Client: What surface does this antibody Fv cover on its target, an N-acetyltransferase from Actinomycetes?

The target sequence is MNVQKNDDRGSYDAVVDGQVVGMIVYHRPRGDHRITLTHTIVDPAYRGRGIAARLVRHALDDIREQHLTVTNYCTFVADYIADHPEYRQLIDHRFPGHATVPDRPPREHPDDDARAVPDRG

The starting Fv is VH: EVQLVQSGAEVKKPGASVKVSCKASGYTFIFYTIHWVRQAPGQGLEWIGGIDIYEDKTKYRQKFQGRVTMTADTSTSTVYMELSSLRSEDTAVYYCARGSPGDFFTTGGKKMGVWGQGTLVTVSS VL: DVQVTQSPSSLSASVGDRVTITCRSSQSLEDEEGNQYLSWYLHKPGKAPQLLIYEGSDRASGVPDRFSGSGSGTDFTLTISSLQPEDFATYYCMQYYSSSGTFGQGTKVEIK

Folding the sequences together gives this model.
């Protein structure tokens, strides 16, 4: 599996055998040094392979290297950060997003099926 | 290459139904929303609704609620829009368009960058 | 529903002219983070619409840089800095702030 960033679409893509099988969707709001993560999507045929977790780790590491902060609307990313607290410092203090750390126990084996939808009218 | 290919023109009588297909190719079908937009003769563009294929959820403009149904068949990468109780005012060219990945239920189609060729539906008595 | 209104409804221009089209929304299209929920489309008879601008000012892939979007909140502008022969078309703004998207009524740009 290879992770590629697609700036035109605004996504980090997981590619297996030339096929995009997972992605993290993002955009950069104007005027800020922050990136907004909205969705983590994995093809159901490729679930159970840790694709979503690898996507999130790659995206967060890339964001950290670019010295950006994160506005997070994706529940999978929130779950991942809850289990990997070294990434909490990336969350933007002014605009953290609407996804929060779940009040349920962390999953023993994270599932690649979570998808967040931004809350707006 | 990314393509949306629609079914051919339809002629219907008032009160009938029409079902237009939109076959997608060249991308991962379930990762993108599909929206339907129409243009009646002499009129502007009008968003009808859309479908989130990954979640299998739909959103319709209020004026079409109860008359429109959108479905997807992942085995054929095809979206369908069915409009019932047709009136002469429903005469239009109907377009499908690919939207943004997964961001559907709070917006009416953010980045419709790929469009089908259009399907003329004529409703005449 | 959020309504958007374009001005003018039509205009005549020559190749090389600077053209501006405005779009006014019945309510702010800005969220608490400053994102602007407005896009611009180009439409020619017999062809599918073409996305030009999204998020108020972001140019879609492959769109020439003579097209620019500006504005915020309730007032948005599409600018074509030097009109080309292929730019004679009808232009639409579209809000996607609400759960039901709304197009403006269109602005027809015709050759003088």
């Amino acid at each position: 599996m290879n992770v590629q960033k697609n700036d035109d679409r605004g996504s980090y893509d997981a590619v297996v055998d030339g096929q995009v099988v997972g992605m993290i969707v993002y955009h950069r709001p104007r005027g800020d040094h922050r990136i907004t993560l909205t969705h983590t999507i994995v093809d159901p045929a490729y679930r159970g392979r840790g694709i979503a977790a690898r996507l999130v780790r790659h995206a967060l590491d890339d964001i950290r290297e670019q010295h950006l902060t994160v506005t997070n609307y994706c529940t999978f990313v929130a779950d991942y950060i809850a289990d990997h607290p070294e990434y909490r410092q990336l969350i933007d203090h002014r605009f953290p997003g609407h996804a929060t750390v779940p009040d349920r126990p962390p999953r023993e084996h994270p599932d690649d099926d979570a998808r967040a939808v931004p809350d707006r009218g | 290459e990314v393509q949306l290919v629609q079914s051919g023109a339809e002629v219907k009588k008032p009160g009938a139904s029409v079902k237009v297909s939109c076959k997608a190719s060249g991308y991962t079908f379930i990762f993108y929303t599909i929206h339907w937009v129409r243009q009646a003769p002499g009129q502007g563009l009008e968003w009808i609704g859309g479908i989130d294929i990954y979640e299998d959820k739909t959103k319709y403009r209020q004026k079409f609620q109860g008359r429109v149904t959108m479905t997807a068949d992942t085995s054929t990468s095809t979206v369908y829009m069915e409009l019932s109780s047709l009136r002469s005012e429903d005469t239009a060219v109907y377009y499908c368009a690919r939207g943004s990945p997964g961001d559907f239920f709070t917006t009416g189609g953010k980045k419709m960058g790929v469009w089908g060729q259009g399907t003329l539906v004529t409703v005449s008595s | 529903d959020v309504q958007v209104t374009q001005s003018p409804s039509s205009l005549s221009a020559s190749v090389g002219d600077r053209v501006t089209i405005t779009c006014r929304s019945s309510q702010s299209l800005e969220d608490e983070e400053g994102n602007q929920y407005l896009s611009w489309y180009l439409h020619k008879p017999g062809k599918a619409p073409q996305l030009l601008i999204y998020e108020g000012s972001d140019r879609a892939s492959g769109v020439p840089d003579r097209f620019s979007g500006s504005g915020s909140g309730t007032d948005f502008t599409l600018t074509i800095s030097s009109l080309q022969p292929e730019d004679f078309a009808t232009y639409y703004c579209m809000q996607y702030y609400s759960s039901s998207g709304t197009f403006g009524q269109g602005t027809k740009v015709e050759i003088k």

Consultant: It covers several strands, which expose hydrophobic side chains and histidines, and their adjoining loops. Every structure and outcome here is computed rather than measured. H: and L: mark the binder's heavy and light chains, target residues have no prefix, and numbering is sequential along each chain.

Client: What does H:T106F/H:K110G/L:N35D/L:S98T do?

Consultant: H:Thr106 rests against Arg120, while H:Lys110 grazes His27, L:Asn35 grazes His27 and Pro29, and L:Ser98 brushes Gly121. The design ranks far worse than the start, which remains our template, the best design so far. The binder shifts and L:Asp35 hydrogen-bonds to His27, but the other new residues find no stable partner. Leaving a bulky phenylalanine unpartnered may be costly.

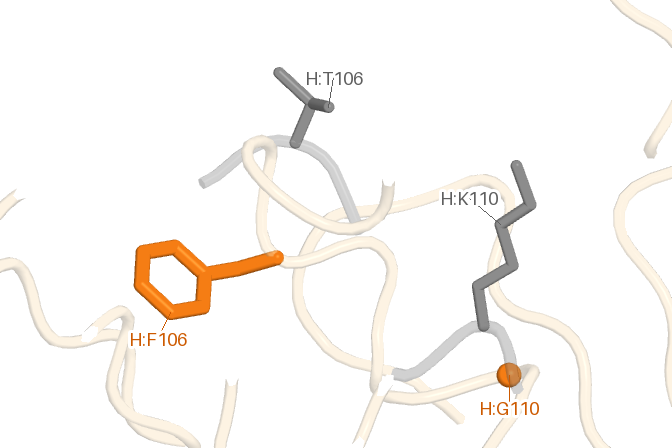
H:T106F/H:K110G, with the old binder overlaid on the new pose, old side chains gray and new ones orange; target residues, blue in other close-ups, are too distant to draw. Only one of the repeated predictions is pictured each time, with dashes for its possible hydrogen bonds; the text follows the consensus of the predictions, so the two can differ.

Client: And H:T28F/H:Y32M?

Consultant: H:Thr28 hydrogen-bonds to the Val20 backbone, and H:Tyr32 both lies against and hydrogen-bonds to Arg9. Predicted affinity falls sharply. H:Phe28 touches Val20 without that bond, H:Met32 loses contact, and the altered pose brings H:Arg98 near Arg9, also positive. Losing both hydroxyl groups probably matters.

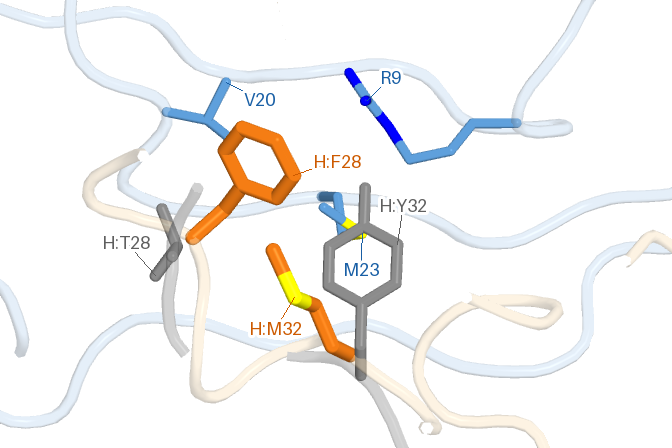
H:T28F/H:Y32M beside target Arg9, Val20 and Met23.

Client: How about H:F31Y/H:D103E/L:E32D/L:S98N?

Consultant: H:Phe31 nestles between Val20–Met23 and Ile41–Asp43. H:Asp103 touches His39, L:Glu32 hydrogen-bonds to His98, and L:Ser98 brushes Gly121. By the model, this design is far less likely to bind. No reliable pose emerges. The snug site around H:Phe31 may reject an added hydroxyl, but that mutation is not isolated.

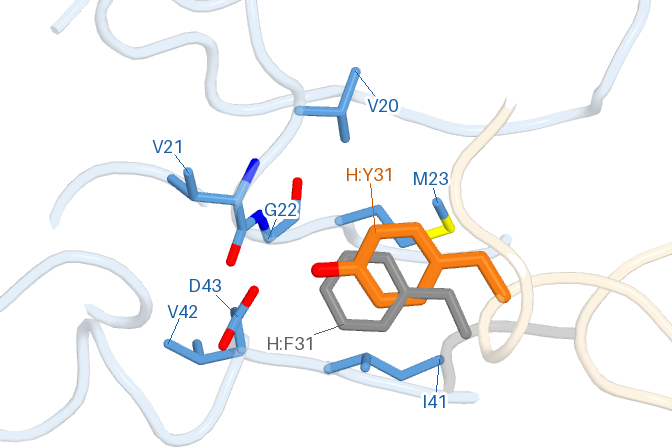
H:F31Y with target Val20–Met23 and Ile41–Asp43.

Client: What happens with H:P101Y/H:F105L/H:K110N/L:E33N?

Consultant: H:Pro101 sits on Met23 and Val25. H:Phe105 and H:Lys110 skim Val117 and His27, respectively, while L:Glu33 hydrogen-bonds to Tyr73 and touches Phe95. The set is predicted to be tolerated, ranking about level, so the template stays. In a shifted pose, H:Tyr101 meets Met23, His39 and Ile41, and L:Asn33 hydrogen-bonds to Arg34 and Tyr73. These contacts seem to substitute for the old ones.

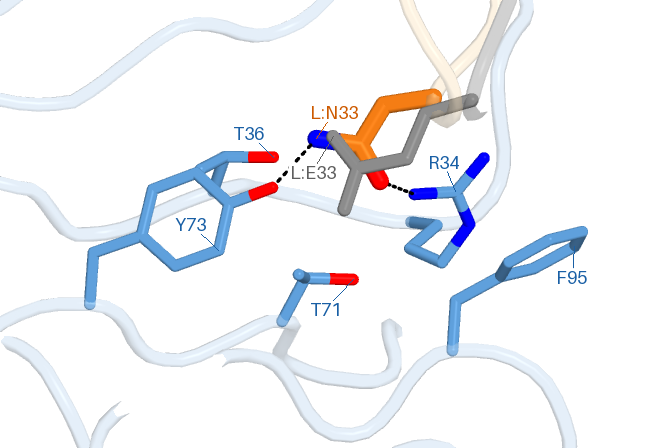
L:E33N near target Arg34, Tyr73 and Phe95.

Client: And H:Y32V/H:G102T?

Consultant: H:Tyr32 engages Arg9, and the H:Gly102 backbone hydrogen-bonds to His39. This pair underperforms in silico. The binder moves, H:Val32 makes no lasting contact, and H:Thr102 merely leans on His39. New packing by H:Phe105 against Thr38 and Tyr73 apparently cannot repay the lost bonds.

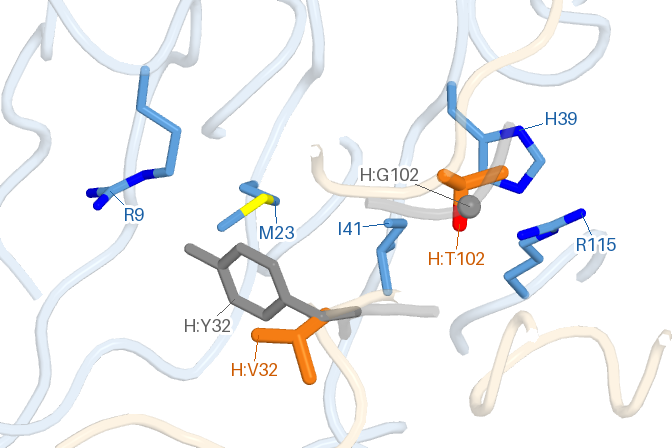
H:Y32V/H:G102T near target Arg9, Met23, His39 and Ile41.

Client: What about H:P101W/L:Q36D?

Consultant: H:Pro101 covers Met23 and Val25, whereas L:Gln36 has no regular partner. The design ranks much worse. Its placement is too uncertain for contacts to explain why. Tryptophan may overfill a site that accepts tyrosine, though the added charge could also contribute.

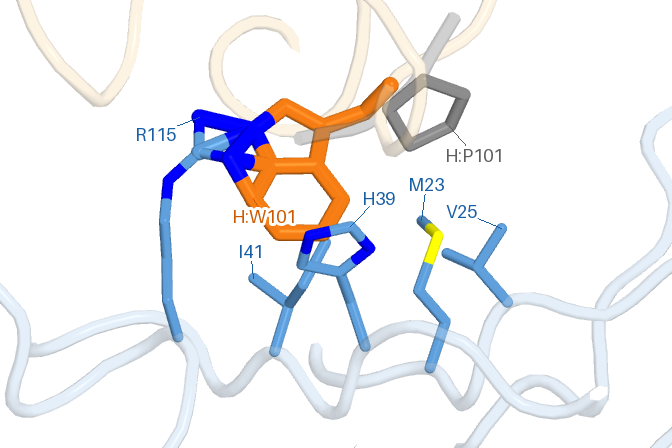
H:P101W among target Met23, Val25, His39 and Ile41.

Client: How does H:T28Y/H:T107P/L:Q36M/L:S98V fare?

Consultant: H:Thr28 bonds to the Val20 backbone, H:Thr107 grazes Arg120, L:Ser98 grazes Gly121, and L:Gln36 stays clear. The combination is predicted to be very damaging. H:Tyr28 lies against Gln19 and Val20, and H:Pro107 reaches His27. Like phenylalanine, tyrosine at H:28 forfeits the backbone hydrogen bond, suggesting that a small polar residue suits this spot.

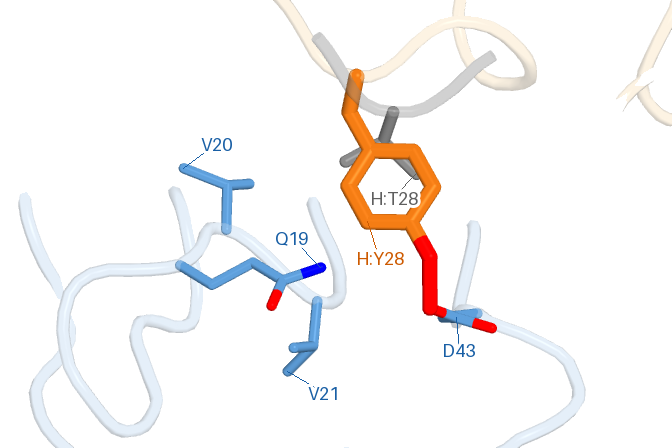
H:T28Y beside target Gln19, Val20, Val21 and Asp43.

Client: And H:E55Y/H:P101R?

Consultant: H:Glu55 has no consistent contact, and H:Pro101 rests on Met23 and Val25. Predicted affinity falls steeply, and no dependable pose results. Arginine's charge plausibly suits that hydrophobic patch poorly, although the two mutations cannot be separated.

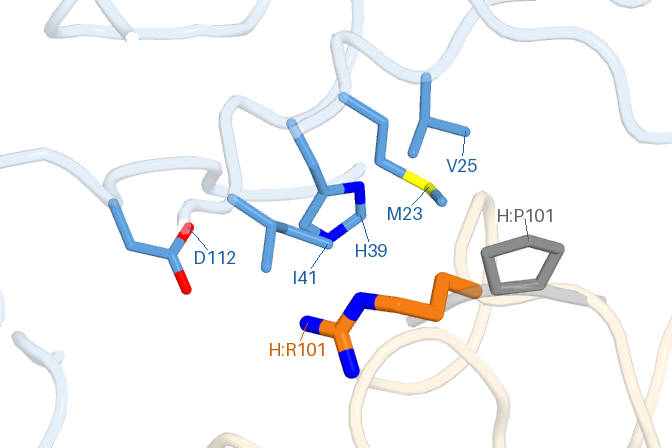
H:P101R among target Met23, Val25, His39 and Ile41.

Client: What does H:Y32F/H:T107I do?

Consultant: H:Tyr32 hydrogen-bonds to Arg9, and H:Thr107 just reaches Arg120. This design outperforms the start in silico and becomes the template. H:Phe32 lies against Arg9 and Met23, and H:Ile107 against His27. Elsewhere, H:Phe105 meets Gly121 and L:Ser61 bonds to Asp8. Since methionine and valine at H:32 lose contact, the ring seems more important there than the hydroxyl. Either mutation could supply the gain.

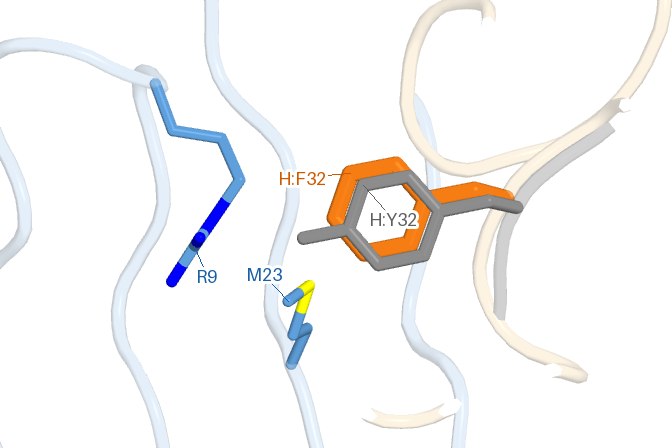
H:Y32F beside target Arg9 and Met23.

Client: How about H:F105Y/H:T106F?

Consultant: In this template, H:Phe105 contacts Asp119 and Gly121, and H:Thr106 contacts His39. The model finds the design much less likely to bind. As the pose changes, H:Tyr105 only skims the target and H:Phe106 has no stable partner. H:Ile107 leaves His27, and a salt bridge from L:Glu33 to Arg34 disappears. Both designs containing H:Phe106 fare poorly, hinting that bulk there displaces the loop.

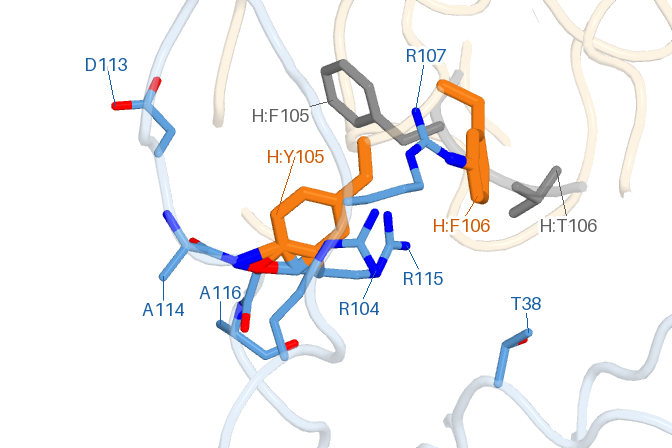
H:F105Y/H:T106F near target Thr38, Arg104, Arg107 and Asp113–Ala116.

Client: And H:F105Y/H:I107P/L:E32Y/L:S99T?

Consultant: H:Phe105 touches Asp119 and Gly121, H:Ile107 touches His27, L:Glu32 bonds to His98, and L:Ser99 brushes Gly121. The design ranks worse. H:Pro107 meets Tyr73 and L:Tyr32 meets Phe95, but H:Tyr105 scarcely reaches Arg120, and the repositioned H:Pro101 leaves Met23. That lost packing may outweigh the additions.

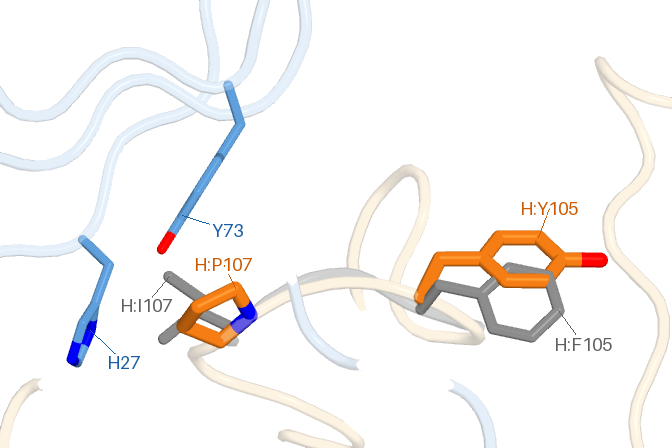
H:F105Y/H:I107P near target His27 and Tyr73, with the old binder overlaid on the new pose.

Client: What happens with H:Y54N/H:P101A?

Consultant: H:Tyr54 lies on Ile41 and Pro44 and hydrogen-bonds to Arg47 and the Val42 backbone. H:Pro101 contacts Arg9, Met23 and Val25. The pair underperforms badly in silico. The binder shifts, H:Asn54 only grazes Ile41 and Arg47, and H:Ala101 retains just Val25. Both replacements are probably too small to fill their sites.

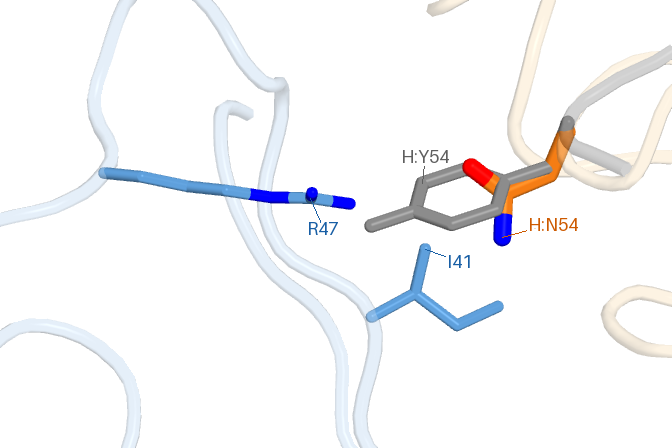
H:Y54N near target Ile41 and Arg47, with the old binder overlaid on the new pose.

Client: What about H:S100P/L:E32I/L:S99T/L:G101P?

Consultant: L:Glu32 bonds to His98 and L:Ser99 brushes Gly121, while H:Ser100 and L:Gly101 make no lasting contact. Predicted affinity rises, and this becomes the template. In the adjusted pose, L:Ile32 rests on Pro106, L:Tyr97 meets Arg107, and L:Asp58 forms a salt bridge with Arg30, although H:Phe105 leaves Gly121 and L:Ser61 leaves Asp8. L:Thr99 makes only glancing contact. Neither proline engages the target, but they may stiffen their loops. No single mutation can take the credit.

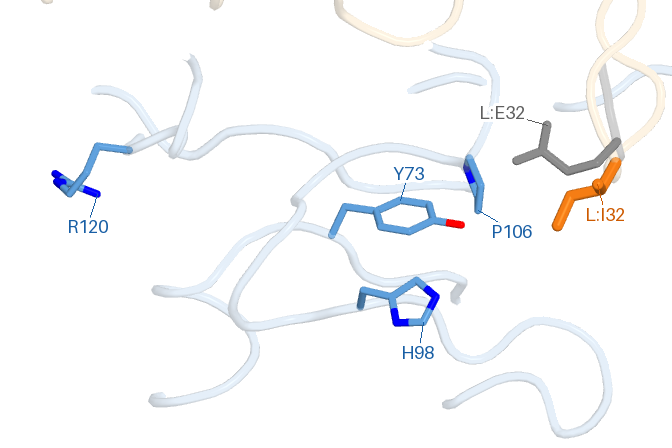
L:E32I near target Tyr73, His98, Pro106 and Arg120.

Client: How does H:I34V/H:G102D/H:I107S/L:T99S fare?

Consultant: H:Ile107 now nestles against His27, Tyr73 and Pro105. H:Gly102 skims His39 and Ile41, L:Thr99 skims His109, Asp112 and Asp113, and H:Ile34 stays clear. These mutations are predicted to be highly damaging. The H:Asp102 backbone bonds to His39, but H:Ser107 loses contact. With the binder displaced, H:Ile30 leaves Asp43 and H:Pro101 trades Arg9 and Met23 for Ile41. Removing the hydrophobic side chain at H:107 is a likely contributor.

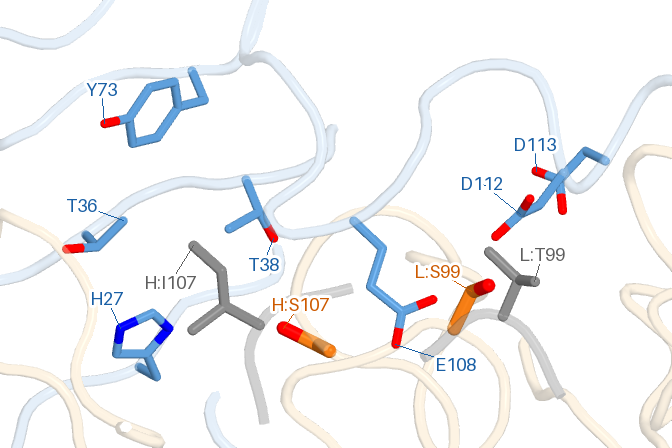
H:I107S/L:T99S near target His27, Tyr73, Asp112 and Asp113.

Client: Which design is best overall?

Consultant: The one carrying H:Y32F/H:S100P/H:T107I/L:E32I/L:S99T/L:G101P. It ranks far better than the start, with a confidently predicted interface.

Its sequence is VH: EVQLVQSGAEVKKPGASVKVSCKASGYTFIFFTIHWVRQAPGQGLEWIGGIDIYEDKTKYRQKFQGRVTMTADTSTSTVYMELSSLRSEDTAVYYCARGPPGDFFTIGGKKMGVWGQGTLVTVSS VL: DVQVTQSPSSLSASVGDRVTITCRSSQSLEDIEGNQYLSWYLHKPGKAPQLLIYEGSDRASGVPDRFSGSGSGTDFTLTISSLQPEDFATYYCMQYYSTSPTFGQGTKVEIK

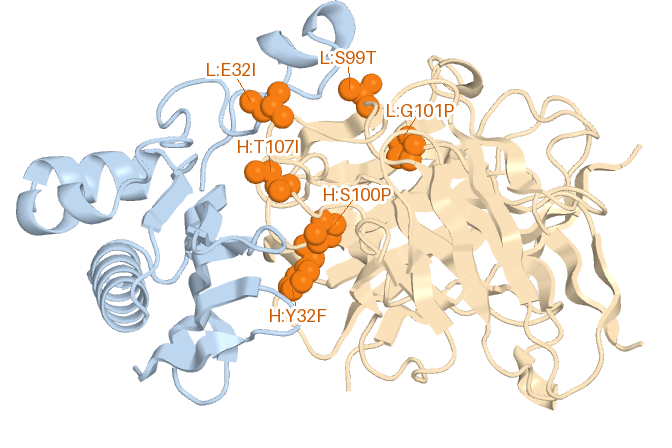
The whole final complex, with the target pale blue, the binder pale orange and side chains that differ from the start as orange spheres.

Client: So what does this target want from a binder?

Consultant: The predictions favor hydrophobic cover over the strands: H:Phe31 between Val20–Met23 and Ile41–Asp43, an aromatic H:32 against Arg9 and Met23, H:Pro101 on Met23 and Val25, and H:Ile107 against His27 and Tyr73. They also favor hydrogen bonds to the target backbone from small H:Thr28 and long, aromatic H:Tyr54. In the light chain, the best model places hydrophobic L:Ile32 on Pro106 and pairs acidic L:Glu33 and L:Asp58 with Arg34 and Arg30, though asparagine appears tolerated at L:33.

The predictions argue against aromatics at H:28 or H:106, tyrosine at H:31 or H:105, losing the ring at H:32, and shrinking H:54 or H:107. At H:101, tyrosine appears acceptable, unlike tryptophan, arginine or alanine. Because every design combines mutations, each of these preferences remains an inference.